# Swapping nanobody side chains against a bacterial PD(D/E)XK endonuclease domain

The nanobody studied here covers a mixed surface on a bacterial PD(D/E)XK endonuclease domain-containing protein: a helix near the start of the chain, a neighboring strand, and the loops around them. All structures and binding effects described are computed, and none has been measured in a laboratory.

Target sequence: MANPISENMVKGTIGELLVQTRLLQYGVQAAAPIKDSGNDLIALKGYAVKTIQVKTCTNQFHTPLDLPEKYHLVALVKLHEHDTELLLDQTKVYLVAKNQLVGLRVNCETDMAPFVISQKLVDGLFVEP

Starting nanobody: QVQLQESGGGLVQAGGSLRLSCAASGRTSIIDKMGWYRQAPGKEREFVATIGRLGQTEYADSVKGRFTISRDNAKNTVYLQMNSLKPEDTAVYYCAAIITQWFTRHSDEGEIYYWGQGTQVTVSS

Residues are numbered sequentially along each chain, without an antibody numbering scheme. At the start, the binder's CDR2 loop gathers around E7 on the target helix. In CDR3, W102 and F103 lie against the target strand around T56, while R105 and E109 form salt bridges with target E16 and K55, respectively. Every swap is in the binder, and each mutant is built on the running best and compared with it.

1. The first mutant combines L54E in CDR2 with Q101L in CDR3, and it is predicted to bind far worse. L54 rests against target E7, K11 and T84, and Q101 against target H62. The mutant cannot be placed reliably, so its contacts are unknown. A glutamate beside target E7 may be repelled, but neither swap can be blamed alone.

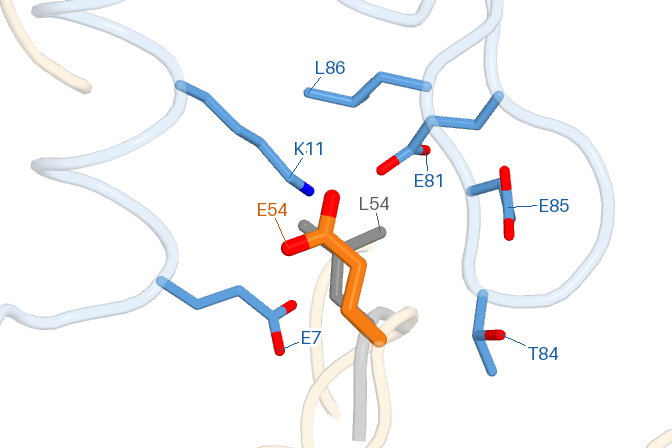
L54E is overlaid on the earlier design's pose near target E7, K11 and T84, with the old side chain gray, the new one orange and target residues blue. Here and below, any dashes link polar atoms that lie close in one sampled model; the text follows the consensus of the predictions, so the two can differ.

2. With G52N in CDR2, predicted binding is greatly reduced. The glycine only grazes target E7, and the asparagine mutant has no dependable binding position. The loop may need glycine's small size or backbone freedom here.

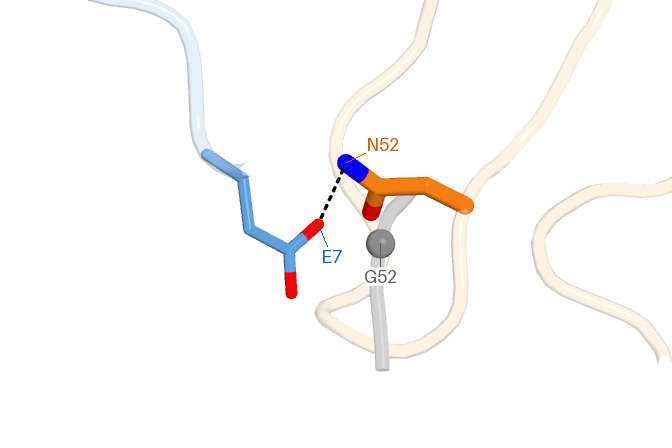
G52N is shown beside target E7.

3. Q56F, also in CDR2, comes out ahead in the prediction. Glutamine hydrogen-bonds to the backbone of target I5 and E7. Phenylalanine gives up those bonds, keeps its own backbone bond to E7, and lies against E7 and V10. Covering the nonpolar valine with a ring plausibly outweighs polar bonds that water could also supply. This mutant becomes the running best.

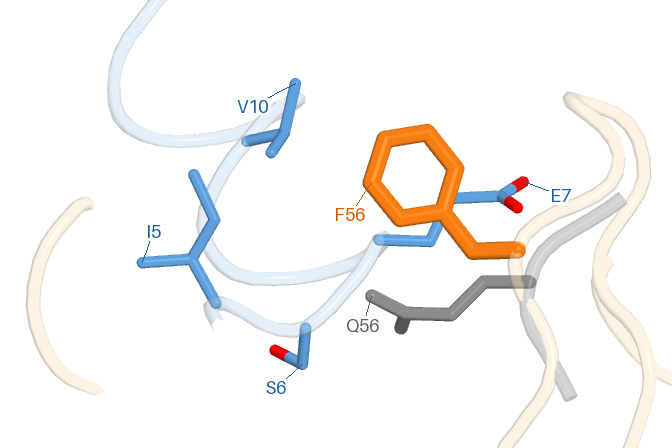
Q56F is shown with target I5, S6, E7 and V10.

4. K33R in CDR1 leaves predicted binding essentially unchanged. Both side chains are positive and only brush target N8, so the interface has little to distinguish them by. The swap is not kept.

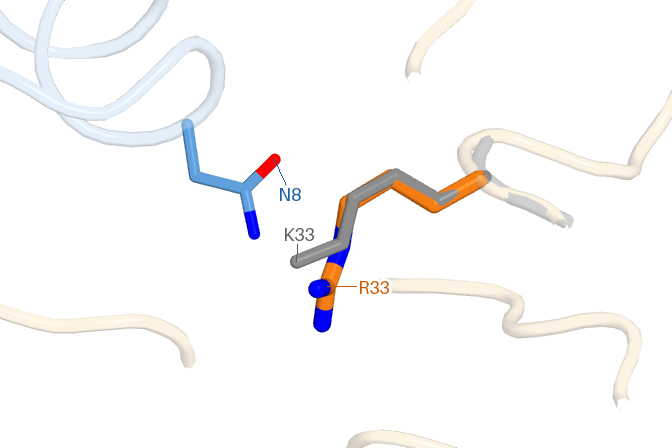
K33R is shown next to target N8.

5. D108A in CDR3 is favored by the calculation. Aspartate hydrogen-bonds to target N8, whereas alanine simply rests against it. Binder K33 now bonds to N8 and binder H106 to target D36, although binder D32 loses its bond to target T58. Alanine may spare the cost of stripping water from a charged group while a neighbor satisfies N8. The running best now carries Q56F and D108A.

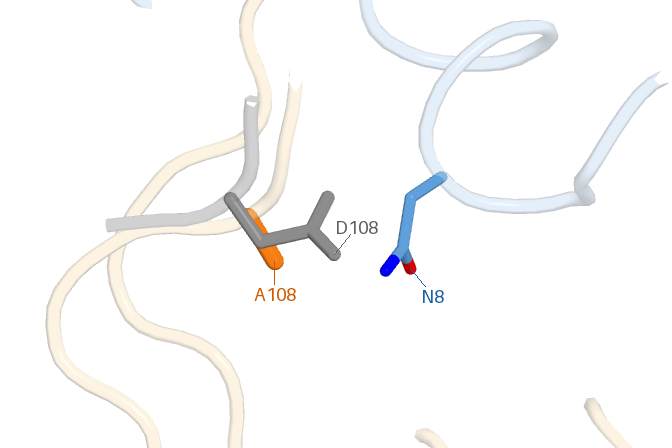
D108A is shown with target N8.

6. The CDR1 pair D32N and K33D is predicted to bind better. D32 forms a salt bridge with target K11 but sits near the negative target residues E7 and E81. Neutral N32 trades that arrangement for hydrogen bonds to target T58 and N59. Position 33 loses its bond to target N8 and brings a negative charge near E7. The contacts make N32 look the more helpful change, but neither swap is tested alone. Both join the running best.

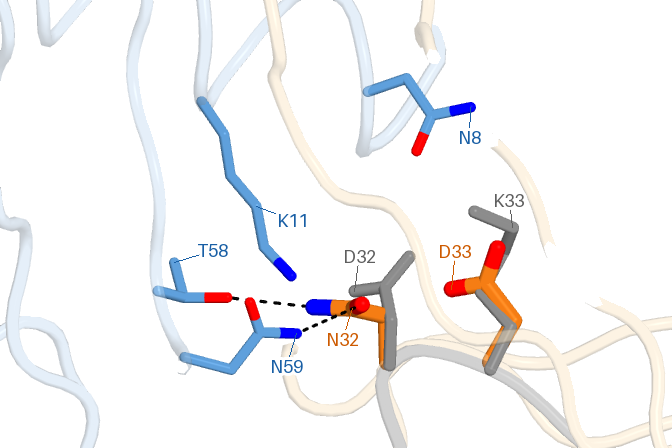
D32N and K33D are shown among target N8, K11, T58 and N59.

7. T100P in CDR3 comes out behind in the prediction. The threonine's backbone hydrogen-bonds to target N59, which proline hardly reaches, and binder N32 lets go of target T58 and N59 in favor of K11. Proline lacks an amide hydrogen and restricts the backbone, either of which could upset this polar network. T100 stays.

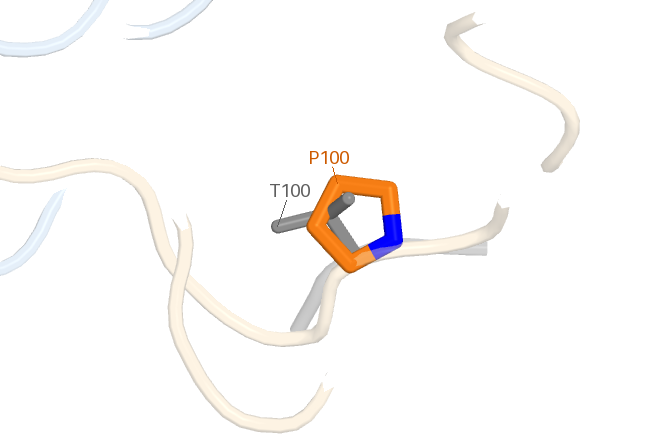
T100P is shown with no target residue close enough to draw.

8. L54Y is disfavored by the calculation. Leucine fits among target E7, K11, T84 and L86. Tyrosine adds a hydrogen bond to target E81 but loses L86, and binder R53 no longer leans on E81. The larger, more polar side chain seems to suit this spot less well despite the new bond, so leucine is retained.

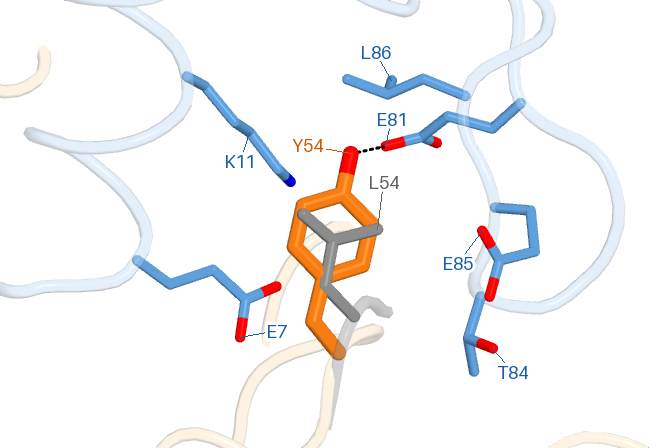
L54Y is shown with target E7, K11, E81, T84 and L86.

9. Predicted binding is about the same with R105K in CDR3. Arginine forms salt bridges with target E16 and D40. Lysine keeps the E16 bridge and a hydrogen bond to the D40 backbone, and lies against D40 without a salt bridge. Either long, positive side chain appears adequate, and R105 stays.

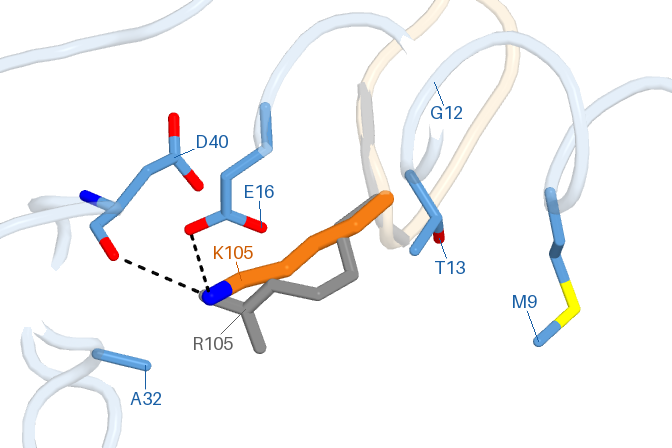
R105K is shown with nearby target residues, including T13, E16 and D40.

10. Q101K makes little difference to the prediction. Lysine lies against target H62 just as glutamine does, and binder W102 picks up a contact with target L65. The added charge finds no evident partner, and the swap is not carried forward.

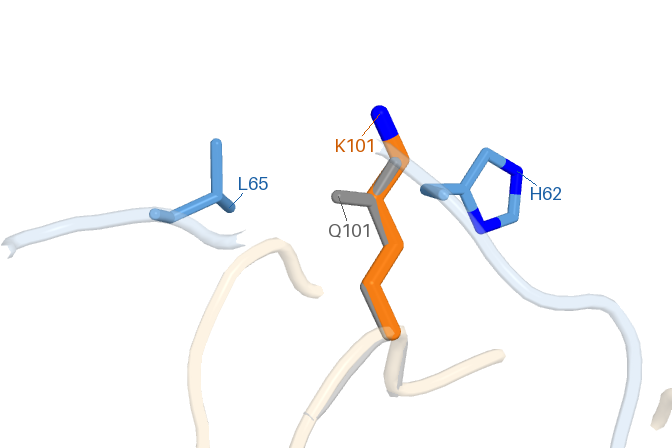
Q101K is shown beside target H62 and L65.

11. A mutant pairing N32R in CDR1 with H106Y in CDR3 comes out far behind in the prediction. Beforehand, N32 bonds to target T58 and N59, while H106 skims target D36 and D40. Afterward, there is no trustworthy model of the complex. Both swaps add bulk and could cause crowding, but their effects cannot be separated, and both are dropped.

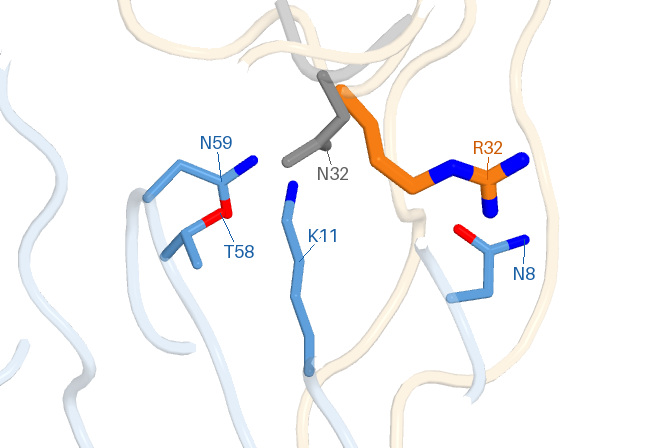
N32R is overlaid on the earlier design's pose near target N8, K11, T58 and N59.

12. F103Y is predicted to bind about as well as the running best. Either ring sits against target N8, K11 and T56, and the backbone-to-backbone hydrogen bond with T56 persists. The hydroxyl seems tolerated without adding anything, so F103 remains.

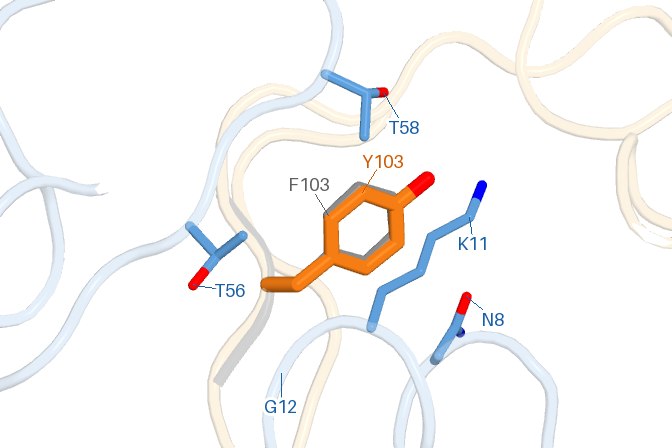
F103Y is shown with target N8, K11, G12, T56 and T58.

13. When F56V and F103H are combined, predicted binding is reduced. Valine touches target S6 and E7 but misses V10, which phenylalanine covers. Histidine keeps the backbone bond to target T56 and hydrogen-bonds to target N8, while binder T104 loses contact with target K55. Less nonpolar surface at either position could be responsible. Neither swap is kept.

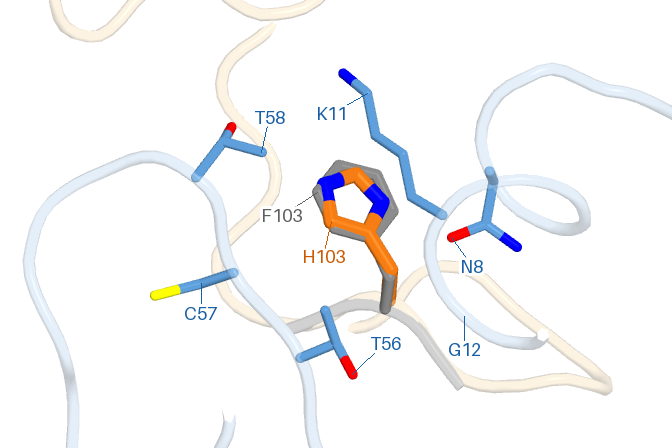
F103H is shown among target N8, K11, T56, C57 and T58.

14. L54H is strongly disfavored by the calculation. Histidine gains hydrogen bonds to target E81 and the T84 backbone but gives up leucine's contact with target K11. Backbone bonds from binder G55 to target E7 and from binder T100 to target N59 also disappear, as does the contact of binder R53 with E81. As with tyrosine, a polar ring appears to make its own bonds at its neighbors' expense. L54 stays.

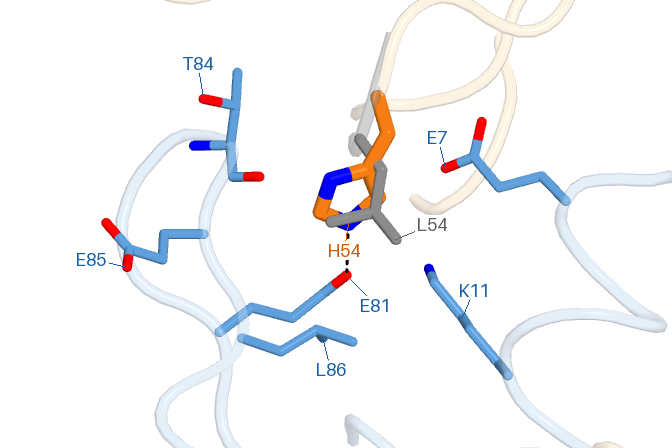
L54H is shown with target E7, K11, E81, T84, E85 and L86.

15. F56Y comes out roughly level in the prediction. Tyrosine preserves the contacts with target E7 and V10 and also reaches target I5. This fits the idea that the aromatic ring is the useful feature here. The running best keeps F56.

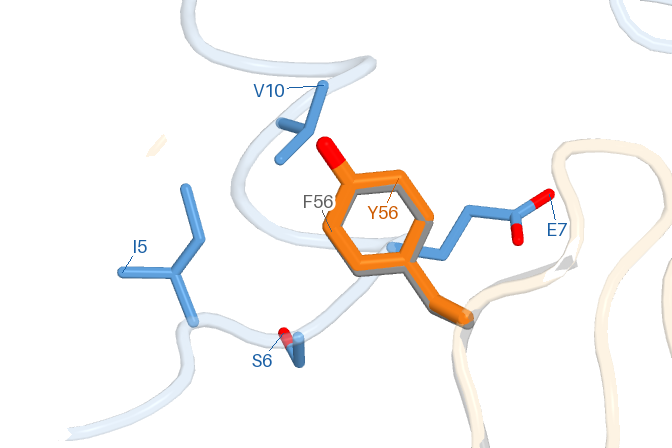
F56Y is shown beside target I5, S6, E7 and V10.

16. Together, Q101K and F103Y leave predicted binding practically unchanged. Position 101 still meets target H62, and position 103 still meets target N8, K11 and T56. Swaps that are neutral separately show no joint benefit here, and the pair is set aside.

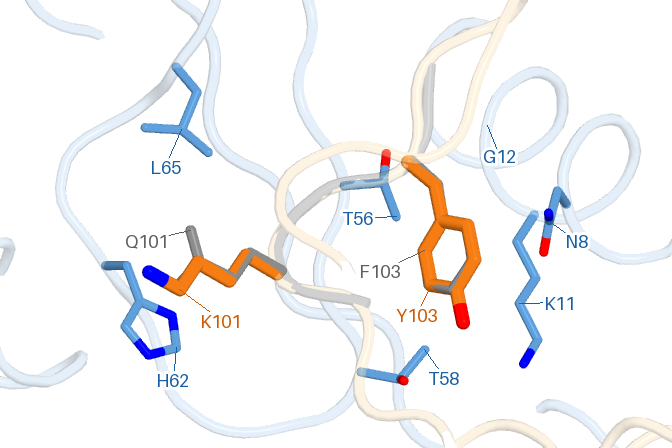
Q101K and F103Y are shown with target N8, K11, T56, H62 and L65.

17. R53N in CDR2 is neither favored nor disfavored to any clear degree by the calculation. Asparagine retains the backbone bond to target E7 and the contact with target E81, to which it also hydrogen-bonds. A positive charge therefore seems dispensable at this position, though R53 is left in place.

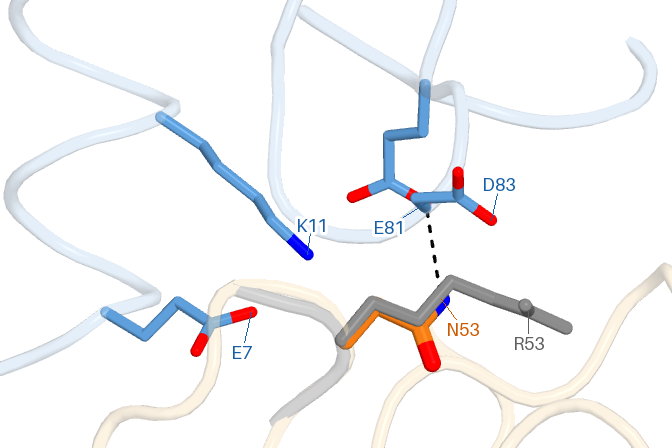
R53N is shown near target E7, K11, E81 and D83.

18. D33Y is predicted to bind worse. Tyrosine removes the negative charge near target E7, settles against E7 and N8, and hydrogen-bonds to N8. Elsewhere, however, binder L54 loses target T84, and binder T100 loses its backbone bond to target N59. Making room for the ring may shift the other loops enough to outweigh the local gains. D33 is retained.

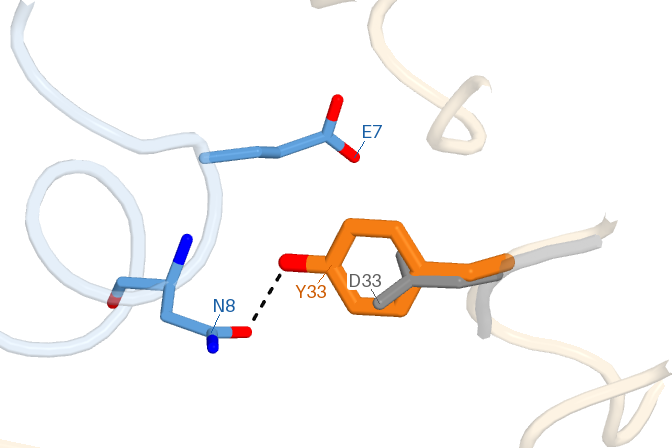
D33Y is shown with target E7 and N8.

The best design overall is mutant 6, which carries D32N, K33D, Q56F and D108A. It is predicted to bind far better than the starting nanobody, and its interface is modelled with confidence.

Final sequence: QVQLQESGGGLVQAGGSLRLSCAASGRTSIINDMGWYRQAPGKEREFVATIGRLGFTEYADSVKGRFTISRDNAKNTVYLQMNSLKPEDTAVYYCAAIITQWFTRHSAEGEIYYWGQGTQVTVSS

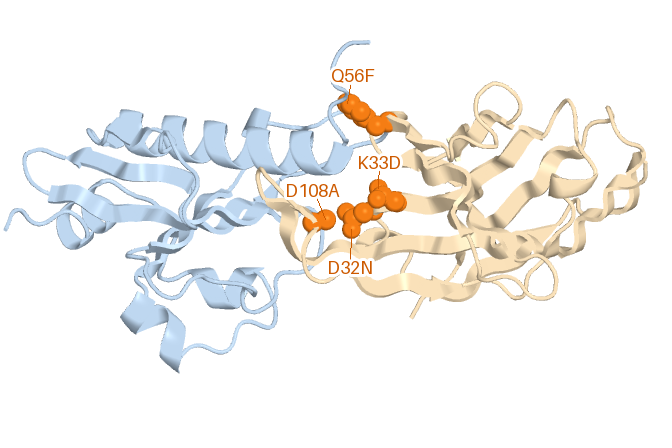
The whole final complex is shown with the target pale blue, the binder pale orange and the side chains that differ from the start as orange spheres.

Against this target, the predictions favor a CDR2 whose backbone holds target E7 through binder positions 53 to 56. That loop does best with glycine at 52, leucine at 54, and phenylalanine or tyrosine at 56 to cover target V10. In CDR1, the favored pair is N32 with D33, the neutral amide bonding to target T58 and N59.

In CDR3, the predictions favor small, uncharged alanine at 108 against target N8, and a backbone at 100 that can bond to target N59. They accept phenylalanine or tyrosine at 103, arginine or lysine at 105 facing target E16, and glutamine or lysine at 101. Binder W102 spreads across the target strand and adjacent loop, and binder E109 pairs with target K55, although no swap tests either.

The changes to avoid, by these calculations, are asparagine at binder position 52, polar rings at 54, proline at 100 and tyrosine at 33. L54E with Q101L, N32R with H106Y, and F56V with F103H are disfavored as pairs. An extra hydrogen bond is a poor guide on its own, since several mutants gain one, lose contacts elsewhere and are predicted to bind worse.